Researcher: The target is a MobA-like NTP transferase domain-containing protein from Shewanella: MPLNKPIRLVPVILAAGGSRRFNGVKLMSRLNNGKLLLEHSIQQLQLGCEQFQAQQDGVHSNASVNHSVDISRLELSPVTVILGGHHECLAPLLPSGMAYRLNPDWHQGLSSSIRVAVKHAAELDADALLLTLADQVALESHDYAALFALFCGRFSQGAPHSGQTTAAFYRQTPGVPAIFLADDFSALSQLNADKGAKAILVERHNRQQLQLLPLEQAAIDIDTQTELSLWLADA

The starting binder is a nanobody: QVQLVESGGGLVQAGGSLRLSCAASGISFSYSIMAWYRQDPGKQRALVARILPGGETDYDDSVKGRFTISRDNAKNTVHLQMNSLKPEDTAVYYCNAYDLRRLKNYWGQGTQVTVSS

Folding the sequences together gives this model.
């Protein structure tokens, strides 16, 4: 990516699933602090964006007469939620004015929601796209901020890795949350059925074209009422 | 209290080897980019090597093939193995940590490396 031009990143939460194993609408479940799971996930990503933006605004780059690498600022679009299987009950729960996209093809699996996210990012002429799942209950704002900071590359001047695909690493494999480049959008759009973005991340990893953030808490997702009850009892 | 404590510096003849170590405390070590910088008198600190949380490494061209950075997350240490040392490698070497959880840089006090001809 060209230096000195802002890197335009679109953060997207995938929330289109049908909650089939949960026996109810999983994202409407309440956590110990009274927030709905969807509200929590949105808030943590929004706070992560805010934390990173505040740090970015306070950072002074070191310049030299040799024109050392000027690391581009990250420009974060508002968080967007992709809804589908339960959109009628979930859309009213979104913060006022929040953007969302409806995936009418949610029955086709996760790949269809990723295509909606990619189309949204492409319409905004994004350089990058963050994909994350609404049910990764253990992710916190600082996890997202760390992912943005690693992606940005501003903290290690002269480093050639700025603008690389960047992903969480857990259960010995890369996964979401992950930041994809515009160059990845075609591959993401070609995913089939309920396949997620993992295949692309694994391919990038095998070619040493992926930055990794160890993030074992990303492995925690809620699929059943029992899993939720156990999580809440330990929290 | 964040502390980065360097060790392993000293005087060595050209062609020799040194191993620098940095013990880190008070940071989220597994969530940190660890690096070694060096500084000649009157110049800015320059990146020598760095290692990302996932283990990926980068090197300055002048040290590639001669220096190896490594990290031990269990012991919260980062190392710089410096082989085939040249007089041009003479500098104060600084341990650096960028704690991605706190979004802050931390620096050690530095250790002198002197390579005699």
């Amino acid at each position: 990516m060209p230096l000195n031009k802002p890197i335009r990143l679109v953060p997207v939460i995938l929330a289109a699933g049908g909650s089939r194993r949960f026996n109810g609408v999983k994202l409407m479940s309440r956590l110990n602090n009274g927030k709905l799971l969807l509200e929590h996930s949105i808030q943590q990503l929004q706070l992560g964006c805010e934390q990173f933006q505040a740090q970015q605004d306070g950072v002074h780059s070191n310049a030299s007469v040799n024109h050392s690498v000027d690391i581009s600022r990250l420009e974060l679009s508002p968080v967007t939620v992709i809804l589908g299987g339960h959109h009628e009950c979930l859309a009213p729960l979104l913060p006022s004015g929040m953007a969302y996209r409806l995936n009418p093809d949610w029955h086709q699996g996760l790949s269809s929601s990723i295509r909606v996210a990619v189309k949204h990012a492409a319409e905004l002429d994004a350089d990058a796209l963050l994909l994350t799942l609404a049910d990764q209950v253990a992710l916190e704002s600082h996890d997202y901020a760390a992912l943005f900071a690693l992606f940005c590359g501003r903290f290690s001047q002269g480093a050639p890795h700025s603008g690389q695909t960047t992903a969480a690493f857990y259960r010995q494999t890369p996964g979401v949350p992950a930041i994809f480049l515009a160059d990845d959008f075609s591959a993401l759009s070609q995913l089939n059925a309920d396949k997620g973005a993992k295949a692309i991340l694994v391919e990038r990893h095998n070619r040493q074209q992926l930055q990794l953030l160890p993030l074992e808490q990303a492995a925690i997702d809620i699929d059943t009422q029992t899993e939720l009850s156990l999580w809440l009892a330990d929290a | 209290q964040v502390q980065l404590v360097e060790s392993g510096g000293g005087l060595v003849q050209a062609g020799g080897s040194l191993r620098l170590s940095c013990a880190a405390s008070g940071i989220s070590f597994s969530y940190s980019i660890m690096a070694w910088y060096r500084q000649d008198p009157g110049k800015q600190r320059a990146l020598v090597a760095r290692i990302l949380p996932g283990g990926e490494t980068d090197y300055d061209d002048s040290v590639k093939g001669r220096f190896t950075i490594s990290r031990d997350n269990a012991k919260n240490t980062v190392h710089l193995q410096m082989n085939s040392l040249k007089p041009e490698d003479t500098a104060v070497y600084y341990c650096n940590a960028y704690d991605l959880r706190r979004l802050k840089n931390y620096w050690g006090q530095g250790t002198q490396v002197t390579v005699s001809s």

With both chains numbered sequentially, how does it sit?

Modeller: All structures and outcomes here are computed, with no experimental confirmation. CDR3 lies against the target's helices, with L100 on target A146, A149 and L150. CDR2 runs along the target strand from Q211 to P214, while CDR1 touches both regions.

Researcher: Binder Y31 hydrogen-bonds to target D143 and rests on A146, L213 and L215; binder N105 has no stable partner. Is Y31F+N105Q a gain, loss or wash?

Modeller: A predicted gain, making this the parent for the next step. The pose shifts, with F31 on target L213 and Q105 on target V69 and I71. Binder Y37, Y98 and W107 also reach that V69/I71 patch. The added packing may help, but neither substitution can be credited alone.

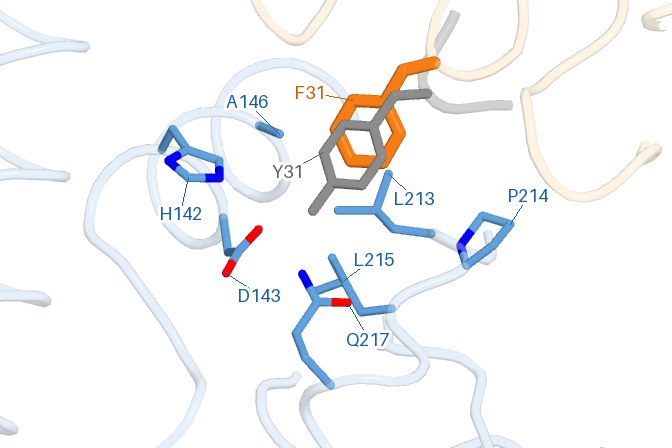
Y31F near target D143, A146 and L213, with the old side chain gray, the new orange and target residues blue. Throughout, dashed lines are the polar contacts of just the one model drawn; only those that persist from model to model count as bonds in the text.

Researcher: Binder L103 sits against target F52, Q55 and A145, its backbone hydrogen-bonding to Q55. How would you classify L103G?

Modeller: Predicted binding is sharply decreased, and no reliable pose emerges. Glycine probably leaves a hydrophobic pocket empty and loosens the loop.

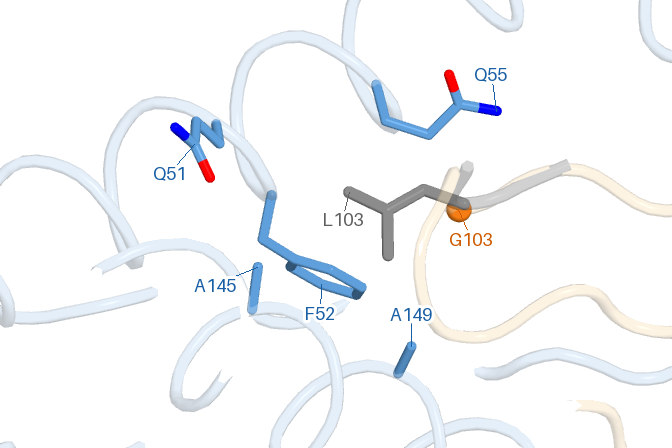
L103G overlaid on the parent's pose, near target F52, Q55 and A145.

Researcher: Binder I33 touches target L150. Does I33F bind better?

Modeller: No, it is predicted to bind far worse, and its placement is uncertain. The ring may be too bulky for the space beside the helix.

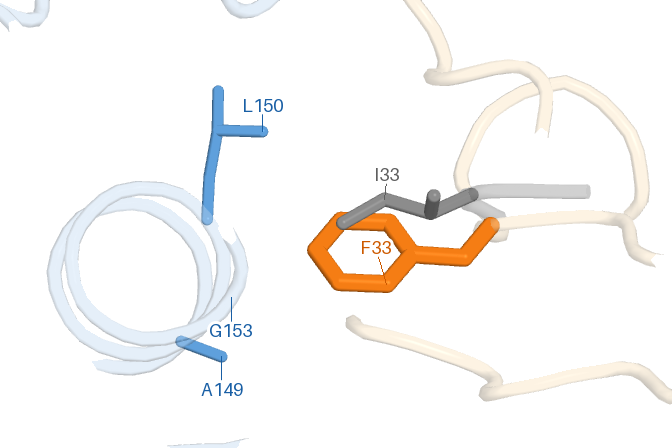
I33F with target A149, L150 and G153.

Researcher: Binder Y98 lies on target I71 and A149, and L103 on target F52, Q55 and A145. Tell me whether Y98W+L103V affects binding.

Modeller: It seems to: modelled binding weakens greatly, with no convincing pose. Tryptophan could crowd its site or valine fall short in its pocket; this step cannot separate them.

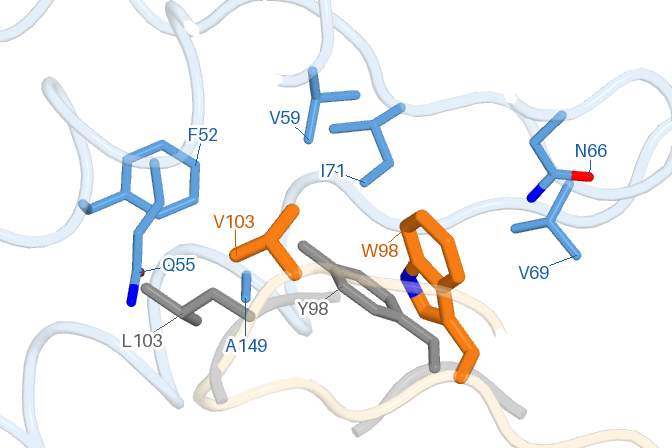
Y98W+L103V with target F52, Q55, I71 and A149.

Researcher: Binder L52 contacts target L150 and Q211. Does L52N impair binding?

Modeller: No, it improves predicted binding and joins the parent. N52 still touches L150 and now hydrogen-bonds to Q211, which binder E56 also comes to rest against. An amide probably suits this partly polar spot better than a hydrocarbon.

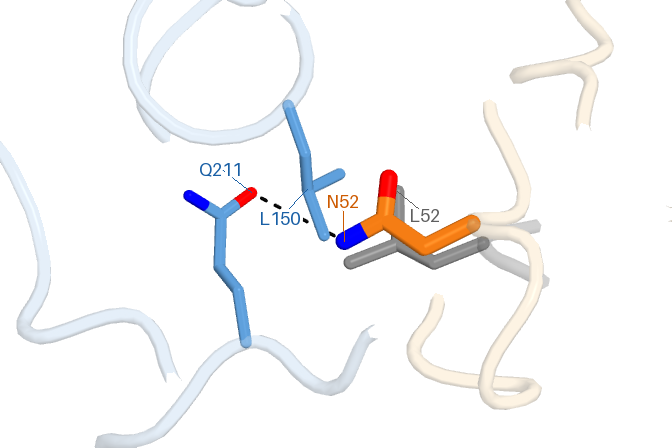
L52N with target L150 and Q211.

Researcher: Binder S30 makes no lasting contact. Gain, loss or wash for S30N?

Modeller: A computed wash, so the parent stands. N30 finds no partner either, and losing binder R50's hydrogen bond to the target R154 backbone has little apparent cost.

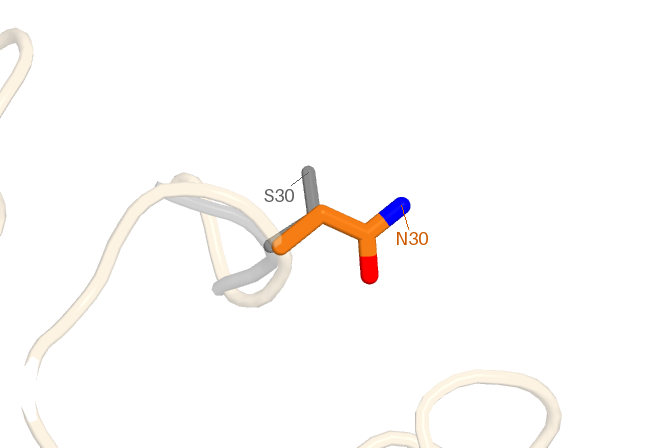
S30N, with no target residue close enough to draw.

Researcher: Take Y98F, at the binder position touching target I71 and A149. Is binding increased, decreased or unchanged?

Modeller: About unchanged in the prediction, so Y98 stays. In a shifted pose, F98 meets target V69 and I71. CDR1 gains packing, while binder N52 loses its contacts with target L150 and Q211. These may offset each other, and the hydroxyl appears dispensable.

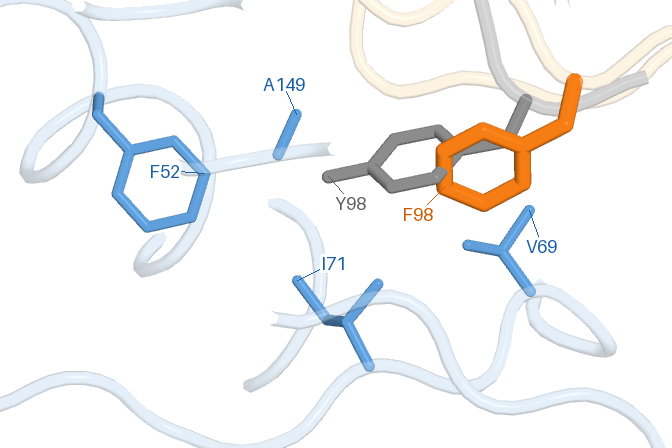
Y98F with target V69, I71 and A149.

Researcher: Binder G54 shares a backbone hydrogen bond with target L212. Does G54Y make a better binder?

Modeller: No, it is expected to bind worse. Tyrosine reaches target F169 and L212, but the backbone bond disappears. Glycine may permit a close approach or loop shape that a large side chain prevents.

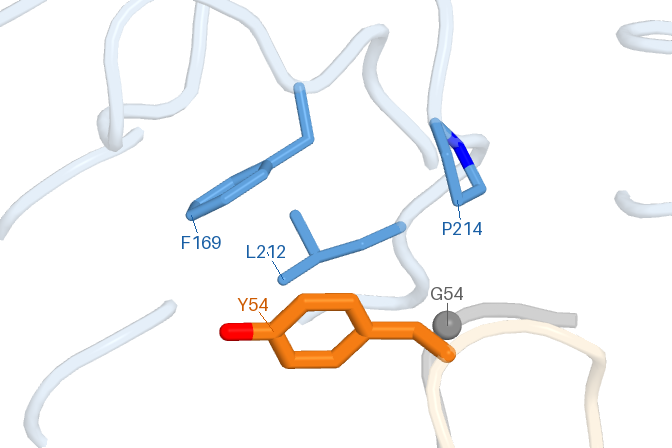
G54Y with target F169, L212 and P214.

Researcher: Binder E56 leans on target Q211 and L212 and hydrogen-bonds to the L212 backbone. Does E56K affect binding?

Modeller: It seems to: predicted binding weakens severely. Lysine only grazes target Q164, Q208 and L210. A carboxylate can accept a hydrogen bond from a backbone NH and lysine cannot, which likely explains the drop.

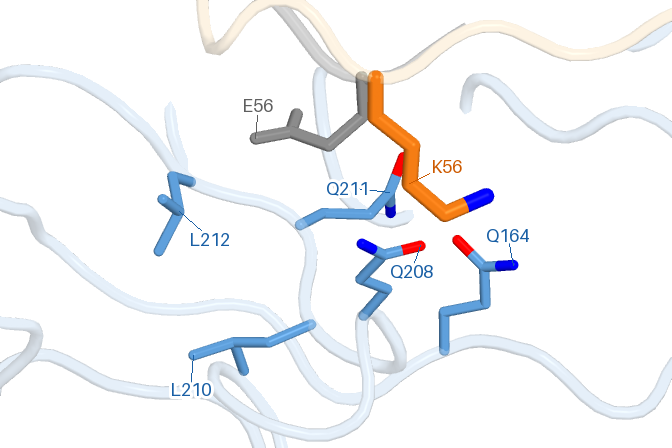
E56K with target Q208, L210, Q211 and L212.

Researcher: Does E56A+Y98K impair binding? It replaces the binder's glutamate at target Q211 and L212 and its ring at target I71 and A149.

Modeller: Yes, modelled binding is heavily impaired, leaving no dependable pose. Alanine removes the acceptor, and lysine brings charge to a hydrophobic patch. Either or both could be responsible.

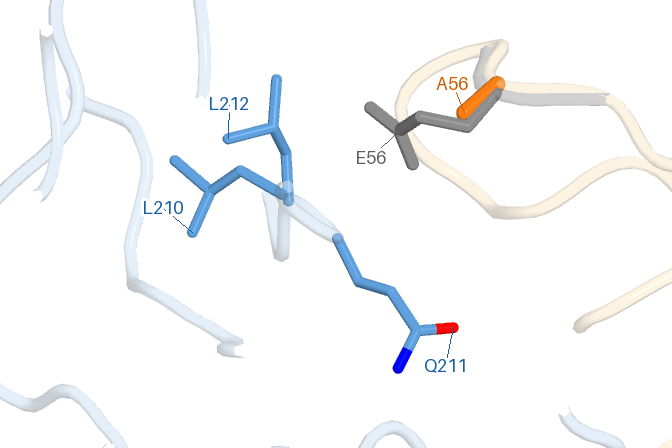
E56A overlaid on the parent's pose, near target L210, Q211 and L212.

Researcher: Binder P53 nestles against target P214. Quick check on P53I: gain, loss or wash?

Modeller: A large predicted loss. The pose moves, and isoleucine merely brushes target L150 and L212 to P214. Binder N52 leaves target L150, and G54 loses its backbone bond. Proline's rigid ring probably holds CDR2 in shape against the strand.

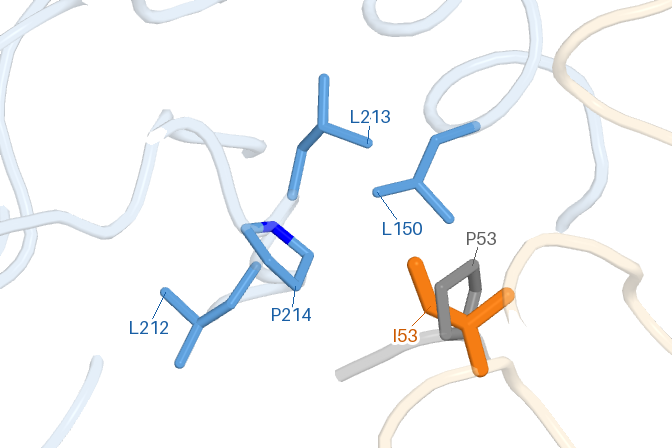
P53I with target L150, L212, L213 and P214.

Researcher: Binder F31 rests on target L213. Classify the effect of F31L.

Modeller: Predicted binding is increased, and L31 enters the parent. Yet leucine only skims target L213 and P214, binder R101 loses a salt bridge with target D143, and binder R50 loses its bond to the target R154 backbone. The contacts don't explain this gain.

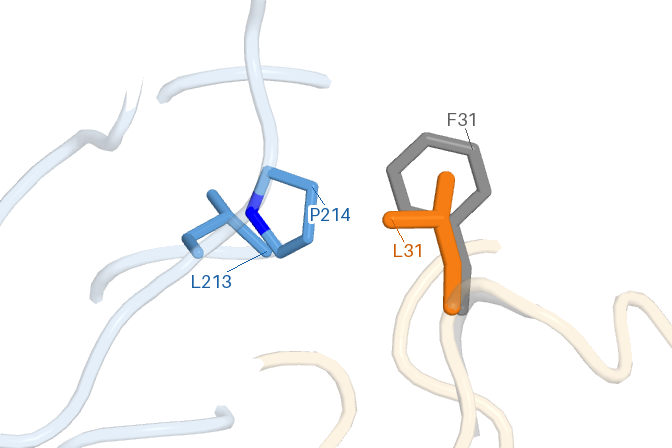
F31L with target L213 and P214.

Researcher: Does P53L, replacing the binder proline against target P214, improve binding?

Modeller: No, it is predicted to bind much worse. Leucine makes only glancing contacts, and again binder N52 loses target L150 and G54 its bond to target L212. Hydrophobicity alone apparently cannot replace proline's shape.

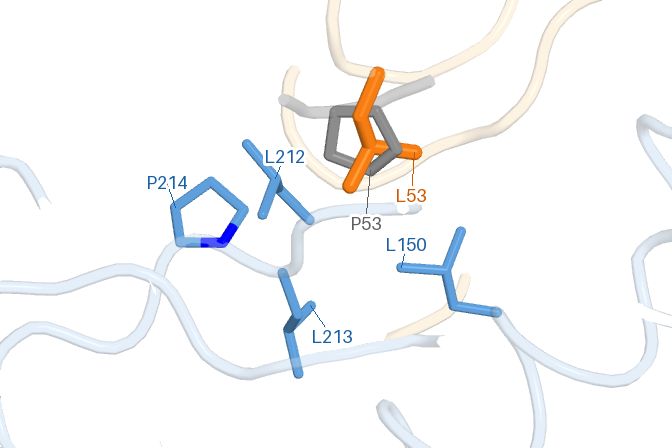
P53L with target L150, L212, L213 and P214.

Researcher: Tell me whether G54R matters, given that binder glycine's backbone bond to target L212.

Modeller: It seems to: computed binding weakens. Arginine lies on target F169, L212 and P214, but both G54's and binder E56's bonds to L212 vanish, as does binder D58's salt bridge with target R154. As with tyrosine, added packing seems a poor trade for backbone pairing.

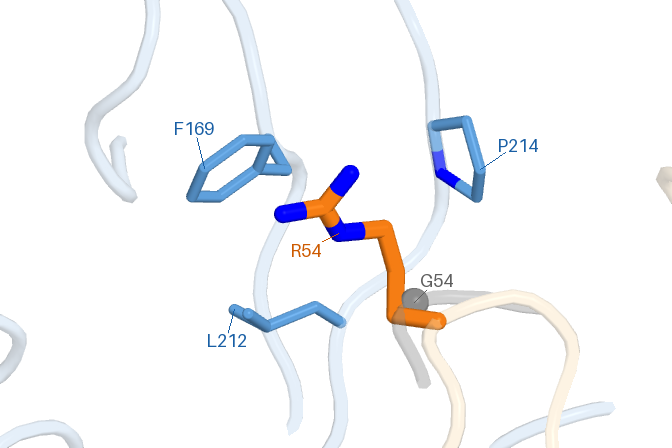
G54R with target F169, L212 and P214.

Researcher: Binder R101 touches and hydrogen-bonds to target H142, while binder Q105 now just brushes target S68, V69 and I71. Does R101Y+Q105N impair binding?

Modeller: Yes, predicted binding is impaired. Y101 touches H142 without the hydrogen bond, and N105 rests on V69. The missing bond may contribute, but the two effects are not separated.

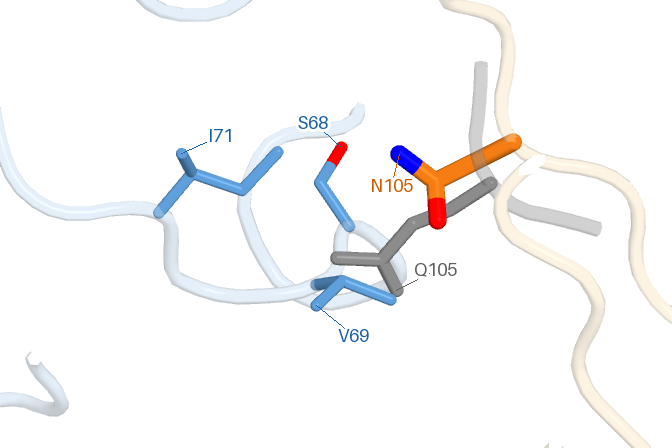
Q105N with target S68, V69 and I71.

Researcher: Binder L103 occupies the site formed by target F52, Q55 and A145. Gain, loss or wash for L103F?

Modeller: A heavy predicted loss. Phenylalanine touches target F52, Q55 and A149, but loses A145 and the backbone bond to Q55, while binder Y98 comes off A149. Since glycine also fares badly, the pocket seems to need leucine's size and shape.

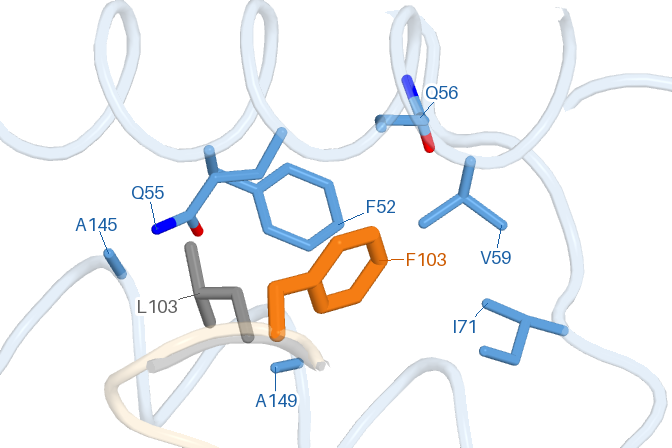
L103F with target F52, Q55, A145 and A149.

Researcher: Which design comes out best?

Modeller: The one carrying Y31L+L52N+N105Q, predicted to bind far better than the start, with a confidently modelled interface: QVQLVESGGGLVQAGGSLRLSCAASGISFSLSIMAWYRQDPGKQRALVARINPGGETDYDDSVKGRFTISRDNAKNTVHLQMNSLKPEDTAVYYCNAYDLRRLKQYWGQGTQVTVSS

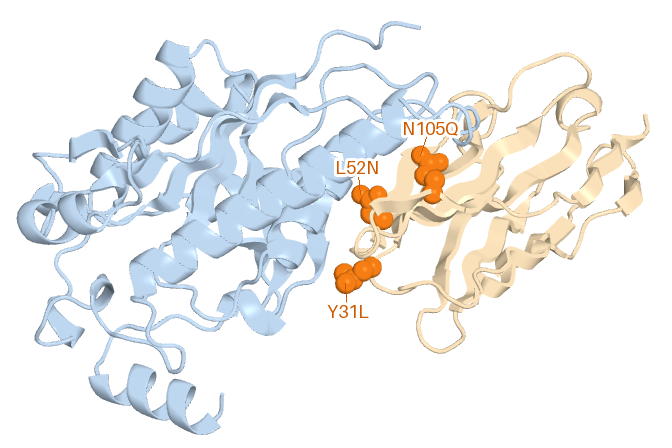
The final complex, with the target pale blue, the binder pale orange and side chains differing from the start as orange spheres.

Researcher: What does this target want from a binder?

Modeller: On the helices, the predictions favor closely fitted aliphatic side chains: binder L103 at target F52, Q55 and A145, and binder I33 at target L150. Binder L100 packs there too, though it is never varied. Tyrosine or phenylalanine serves at binder position 98 beside target I71, and R101 is the safer choice facing target H142.

Along the target's Q211 to P214 strand, they favor hydrogen bonding and loop shape in the binder: an amide at 52, proline at 53, glycine at 54 and glutamate at 56. At binder position 31, leucine fares better than phenylalanine despite little contact.

They disfavor phenylalanine at binder 33 or 103, emptying the pocket at 103, replacing P53, bulk at 54 and a positive charge at 56. New side-chain contacts do not appear to repay the loss of backbone hydrogen bonds to target L212.